# Side-chain edits in a minibinder for an integron gene cassette protein

The target is an integron gene cassette protein from Pseudomonadota, or possibly one domain of it. Its site spans several strands and neighboring loops, mixing hydrophobic side chains with charged ones, many of them arginines.

Target sequence: MANMQAKVELVTRIRNVLREGGLVEMVVWRLPQPVPPSPHAFKYRLAYVVDGERVVGFDNERGKGDHKHVGALECPYQFVDVDRLIDDFQIEVETWNNAH

Starting binder, 78 residues: MTTFEKLAILGAKMEKEFIKVYGEDRRFDYDVPRARFATAGSKDERIEAYNELVELMKSNPEILKELKEIFEAFMAAN

Co-folded model of the target and the binder:
């Protein structure tokens, strides 16, 4: 009798309101199946929003695969694992803050 | 109070309402549009997330009113 089933599992959910109208939000879920076209089973949305505008984003939503947003630019992102994803995001946030 | 601070407060109400109506085991269905609403990269994305949250909260008029006010503040800021 099989009663163990694949479930969506929350890996990370962090919401930090930063000074001067900034928001950092990181949500990572592990799904029972990959999120096409990504070859891995993590679904994520990491975002840094300043004054209502997303200035840094990493996500694999909407069938686009692993990608990132830096300002108006959108480009592919090479996913390795969740720890690297979070580190890469934090580096981009720090880069934006140092330049602005 | 900033719009994000207002949303954090409303978010707690919405999460509680979602669990009451749909159950804790479906929280993923709430968390996705909630995150998209807060962190939308375009007006179209925010509108889409807003409409999803409205559907989830449709049985609670007070929440819908507060959500609309926050949505309008986001749309007016840009």

Every structure and binding effect described here is computed rather than measured. Each step makes one edit to the incumbent, the best binder so far, and compares the variant with it.

## Step 1: E45Y

What does E45Y do to the binder's predicted affinity?

Result: It lowers it sharply. Binder Glu45, in helix 3, forms salt bridges with target Arg45 and Arg54, although it also lies near target Glu61. With tyrosine, no reliable bound arrangement emerges, probably because a bulky neutral ring cannot replace that charge pairing.

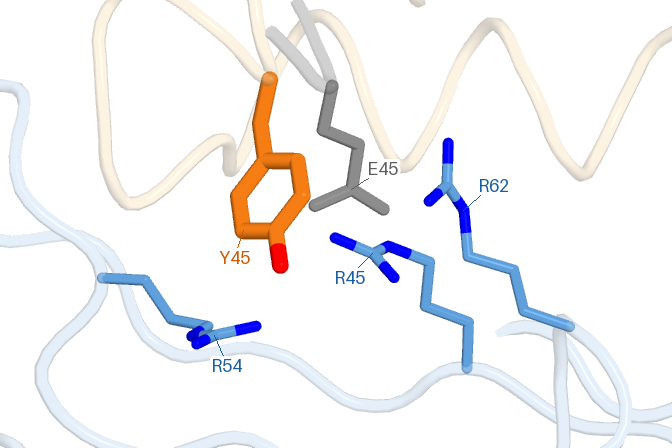
The E45Y close-up shows the old side chain in gray, the new in orange, and target Arg45, Arg54 and Arg62 in blue. These views use one predicted model apiece and draw its polar contacts as dashes; some don't hold up in repeat predictions, and the text doesn't count them.

## Step 2: T39D

Is the T39D variant predicted to bind more tightly than the incumbent?

Result: No, far more weakly. Binder Thr39, in helix 2, rests against target Glu25, Ala47 and Val49 and hydrogen-bonds to target Arg45. The aspartate variant cannot be placed with confidence. Its charge likely suits neither the hydrophobic neighbors nor the glutamate.

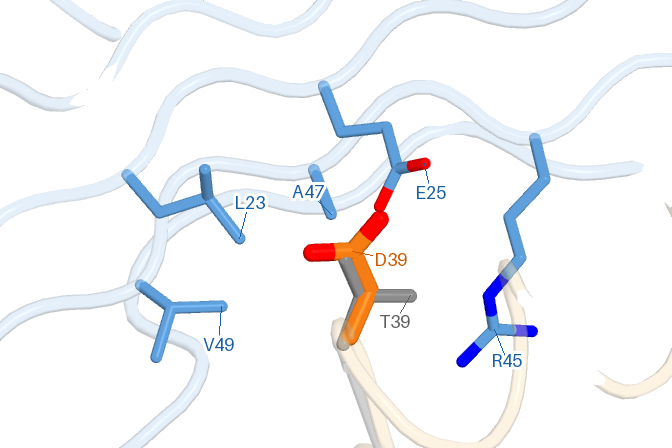
T39D is overlaid on the incumbent's pose beside target Leu23, Glu25, Arg45, Ala47 and Val49.

## Step 3: V32M

Is the computed effect of V32M on affinity enhancing, neutral or detrimental?

Result: Enhancing, and the variant becomes the incumbent. In helix 2, binder Val32 touches target Lys43, whereas methionine reaches target Tyr44 and Glu61. Target Trp29 gains contact with binder Arg27 and a hydrogen bond with binder Asp31. Binder Arg36 no longer crowds the like charges of target Lys43 and Arg62, though binder Glu15 loses its salt bridge to target Arg13. The longer, flexible side chain may seat the helix better.

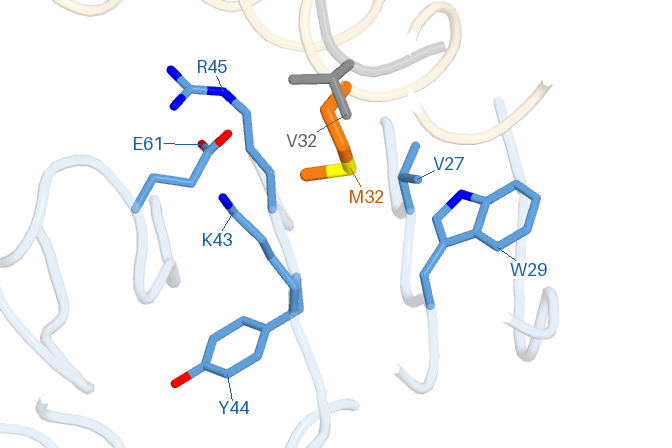
V32M appears with target Val27, Trp29, Lys43, Tyr44, Arg45 and Glu61.

## Step 4: G41A

Is the G41A variant expected to keep, gain or lose binding?

Result: It likely keeps it, and the incumbent stays. Binder Gly41, in a loop, only grazes target Arg45 and Arg54. Alanine leans on Arg54, which loses its salt bridge with binder Glu45, while binder Glu15 regains target Arg13. These changes may cancel.

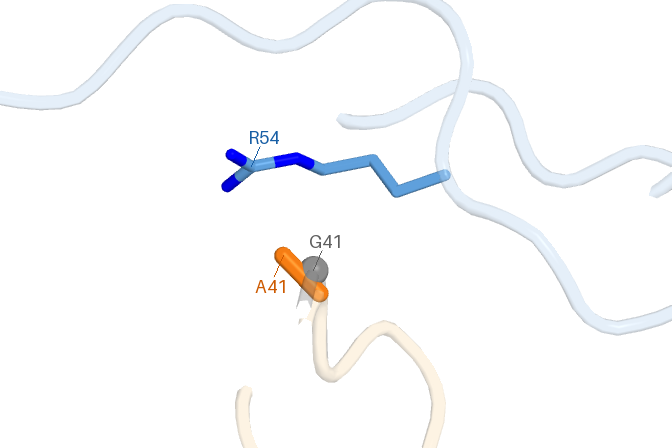
G41A appears beside target Arg54.

## Step 5: F4Y

In which direction, if any, does F4Y move predicted binding?

Result: Upward, and the edit is carried forward. Binder Phe4, in helix 1, lies against target Leu23 and Val49. Tyrosine keeps these and adds target Gly21, suggesting that the hydroxyl usefully extends the ring's reach. Binder Glu15 recovers its salt bridge with target Arg13, and binder Arg34 trades a salt bridge with target Glu25 for contact with target Arg15.

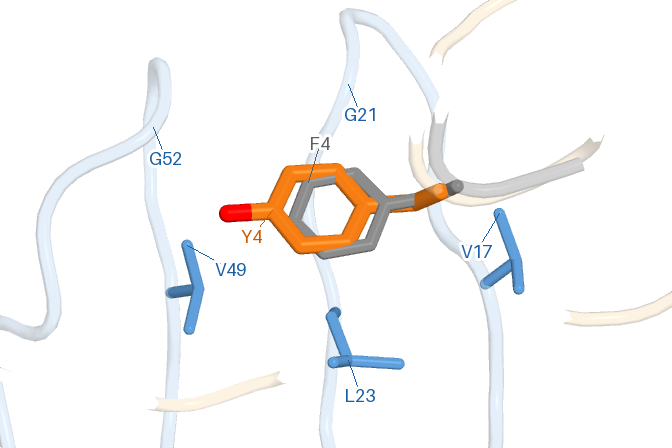
F4Y is shown with target Val17, Gly21, Leu23, Val49 and Gly52.

## Step 6: G41Q

What does G41Q do to modelled affinity?

Result: It lowers it, so glycine stays. Where glycine makes little contact, glutamine lies against target Arg54 and hydrogen-bonds to it and to target His69. Binder Arg34 also regains target Glu25. These added contacts do not explain the decline.

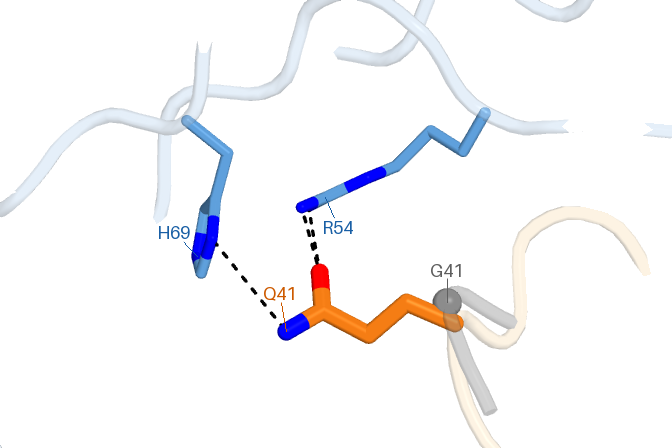
G41Q is shown with target Arg54 and His69.

## Step 7: R36Y

Is the R36Y variant expected to bind more tightly than the incumbent?

Result: No, predicted binding is essentially unchanged, and arginine stays. Binder Arg36, in helix 2, contacts target Arg45 and forms a salt bridge with target Glu61. Tyrosine instead rests against target Arg45 and Arg62, while binder Met32 reaches target Val27 and binder Arg34 pairs with target Glu25. These gains may offset the lost bridge.

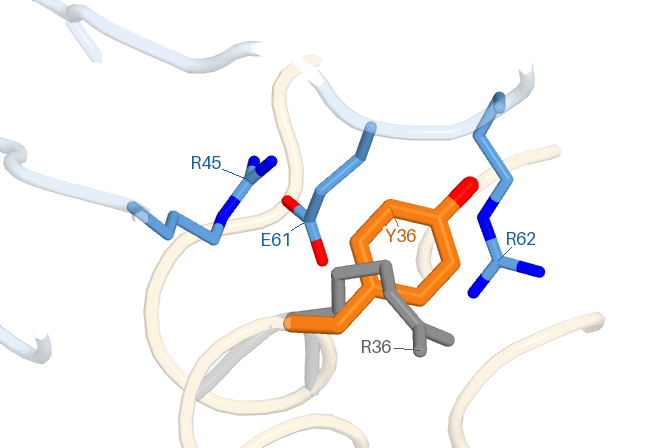
R36Y appears with target Arg45, Glu61 and Arg62.

## Step 8: R36P

Does R36P count as enhancing, neutral or detrimental for predicted affinity?

Result: Strongly detrimental. Arginine's contacts with target Arg45 and Glu61 give way to an uncertain complex. Since tyrosine is tolerated here, the likely cause is proline's disruption of helix 2 rather than the missing charge.

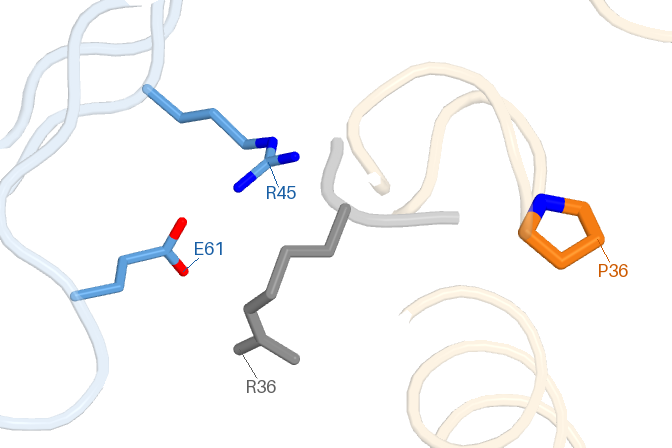
R36P is overlaid on the incumbent's pose beside target Arg45 and Glu61.

## Step 9: D31L

Should we expect the D31L variant to keep, gain or lose binding?

Result: A large loss is predicted. Binder Asp31, in helix 2, forms a salt bridge with target Arg13 and both touches and hydrogen-bonds to target Trp29. Leucine's side chain can make neither polar interaction, which may be why the variant finds no dependable placement.

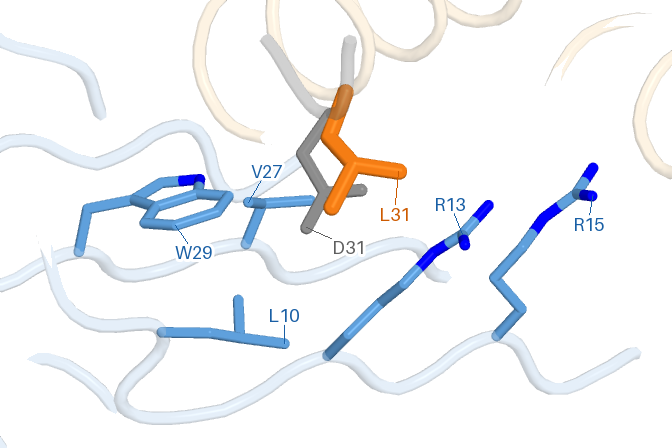
D31L is drawn with target Leu10, Arg13, Arg15, Val27 and Trp29.

## Step 10: F28K

Which way, if at all, does computed binding shift with F28K?

Result: Steeply downward. Binder Phe28, in helix 2, nestles against target Val8, Trp29, Leu31 and Lys43. Lysine still reaches all but Lys43, which now touches binder Met32. The likely cost is placing a positive charge in a hydrophobic patch beside a target lysine.

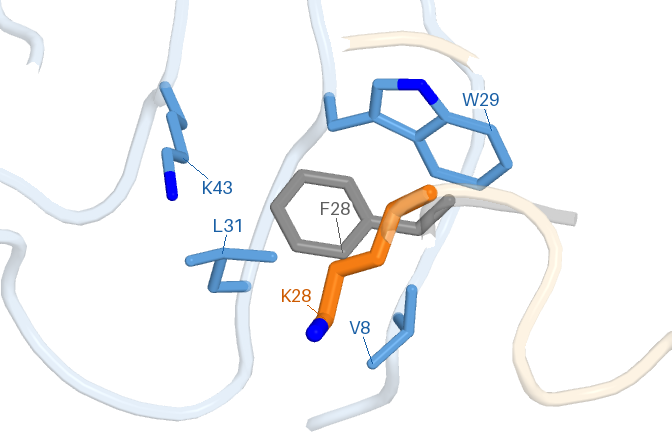
F28K is drawn with target Val8, Trp29, Leu31 and Lys43.

## Step 11: R27L

What does R27L do to predicted affinity for the target?

Result: It raises it, making this variant the incumbent. Binder Arg27, in helix 2, touches target Trp29 but sits near the like charge of target Arg13. Leucine keeps the tryptophan contact, and binder Asp31 gains a salt bridge with target Arg15. Relief of repulsion plausibly contributes.

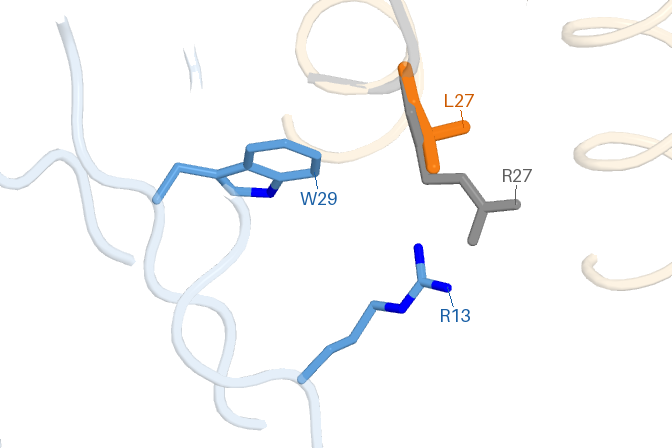
R27L appears with target Arg13 and Trp29.

## Step 12: F28L

Is the F28L variant modelled to bind more tightly than the incumbent?

Result: No, about equally, so phenylalanine stays. Leucine keeps target Val8 and Trp29 but gives up target Leu31 and Lys43. An aromatic ring therefore seems unnecessary at this binder position.

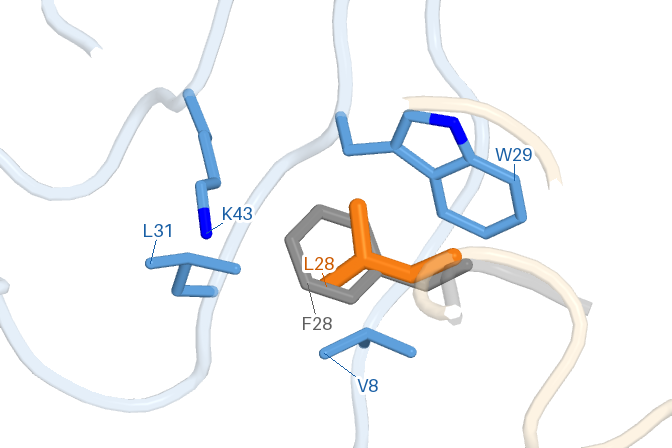
F28L is shown with target Val8, Trp29, Leu31 and Lys43.

## Step 13: F28A

Is F28A enhancing, neutral or detrimental for computed affinity?

Result: Detrimental. Alanine retains only target Val8 and Trp29 among phenylalanine's partners, and binder Tyr4 loses target Val49. Leucine touches the same residues as alanine without penalty, so a methyl group probably covers too little of the patch.

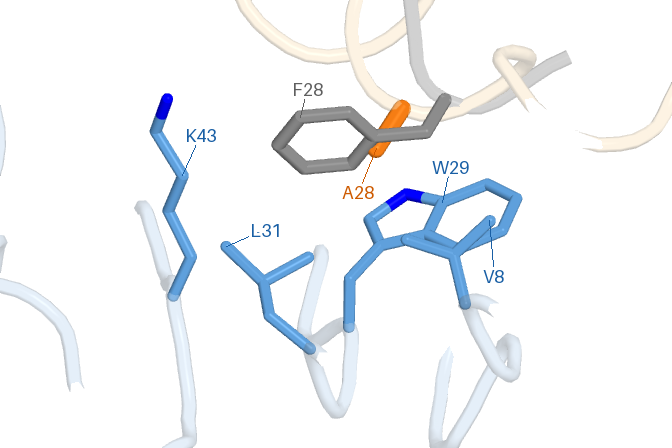
F28A appears with target Val8, Trp29, Leu31 and Lys43.

## Step 14: F28I

Is the F28I variant predicted to keep, gain or lose binding?

Result: It likely keeps it, and the incumbent stands. Like leucine, isoleucine holds target Val8 and Trp29 while releasing Leu31 and Lys43. Hydrophobic bulk appears to matter more here than exact shape.

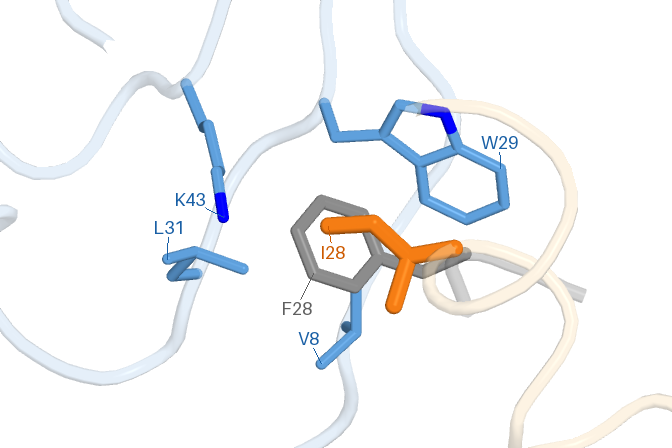
F28I is drawn with target Val8, Trp29, Leu31 and Lys43.

## Step 15: E48W

For E48W, what is the direction of any change in predicted binding?

Result: There is no clear change, and the edit is set aside. Binder Glu48, in helix 3, forms a salt bridge with target Arg62. Tryptophan lies against that arginine instead, perhaps replacing one modest interaction with another.

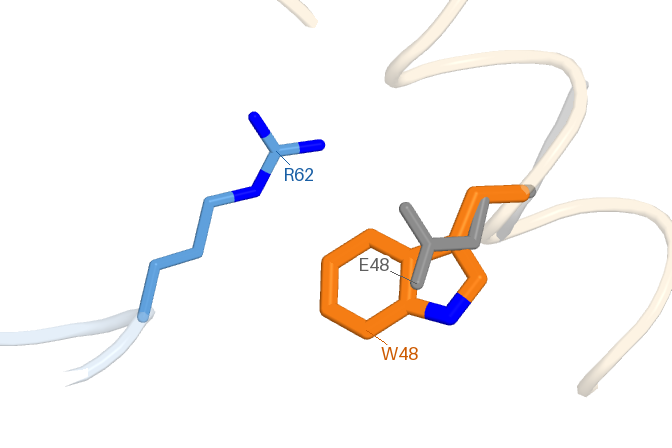
E48W appears beside target Arg62.

## Step 16: E48D

What does E48D do to computed affinity?

Result: Nothing meaningful, so glutamate stays. The shorter aspartate loses the salt bridge and only brushes target Arg62, suggesting that this bridge contributes little.

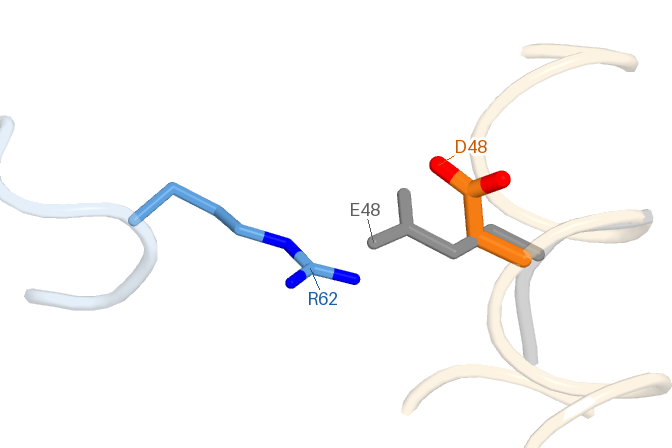
E48D is shown beside target Arg62.

## Step 17: D31N

Is the D31N variant predicted to bind more tightly than the incumbent?

Result: No, more weakly. Binder Asp31 now has salt bridges with target Arg13 and Arg15. Asparagine replaces them with a hydrogen bond to Arg13, and touches target Trp29 without the former hydrogen bond. Binder Tyr4 and Leu27 also lose target Val17 and Trp29, respectively. As the side chain's size hardly changes, its charge probably matters.

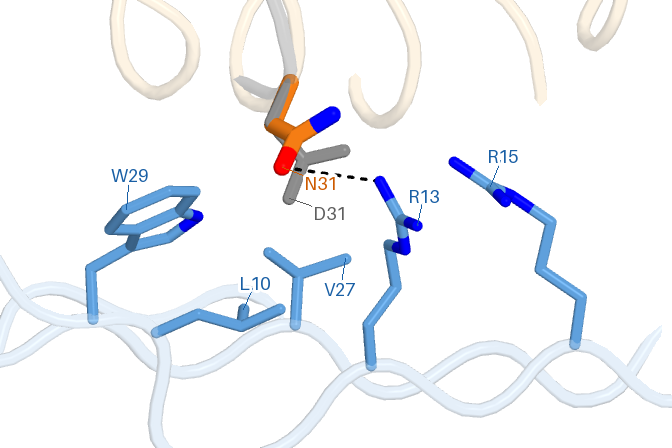
D31N appears with target Leu10, Arg13, Arg15, Val27 and Trp29.

## Step 18: G41S

Is the G41S variant expected to keep, gain or lose binding?

Result: It likely keeps it, and glycine remains. Serine, like glycine, scarcely reaches target Arg45 and Arg54. Binder Glu45 loses its salt bridge to Arg54 without evident cost, as it does with G41A.

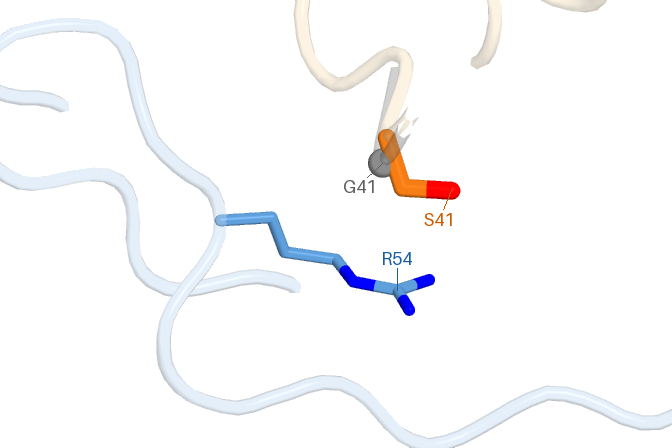
G41S is drawn beside target Arg54.

## What this target wants from a binder

The best design carries V32M, F4Y and R27L. It is predicted to bind far better than the start, with a confidently modelled interface.

Final sequence: MTTYEKLAILGAKMEKEFIKVYGEDRLFDYDMPRARFATAGSKDERIEAYNELVELMKSNPEILKELKEIFEAFMAAN

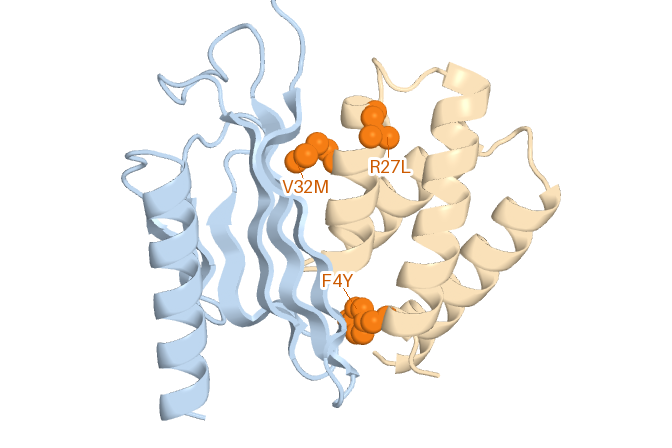
The final complex shows the target in pale blue and the binder in pale orange, with side chains that differ from the start as orange spheres.

Binder helix 2 carries most of the interface. There the predictions favor aspartate at 31, facing target Arg13, Arg15 and Trp29, and a sizeable hydrophobic residue at 28, whether phenylalanine, leucine or isoleucine. They prefer leucine to arginine at binder position 27, methionine to valine at 32, and threonine to aspartate at 39. On the other helices, they favor binder Tyr4 against target Leu23 and Val49, and binder Glu45 near target Arg45 and Arg54.

Other binder positions are more forgiving: 48 accepts glutamate, aspartate or tryptophan, 36 accepts arginine or tyrosine, and 41 accepts small residues. In the binder, the predictions disfavor proline at 36, lysine or alanine at 28, an acid at 39, glutamine at 41, and the neutral replacements tried for Asp31 and Glu45.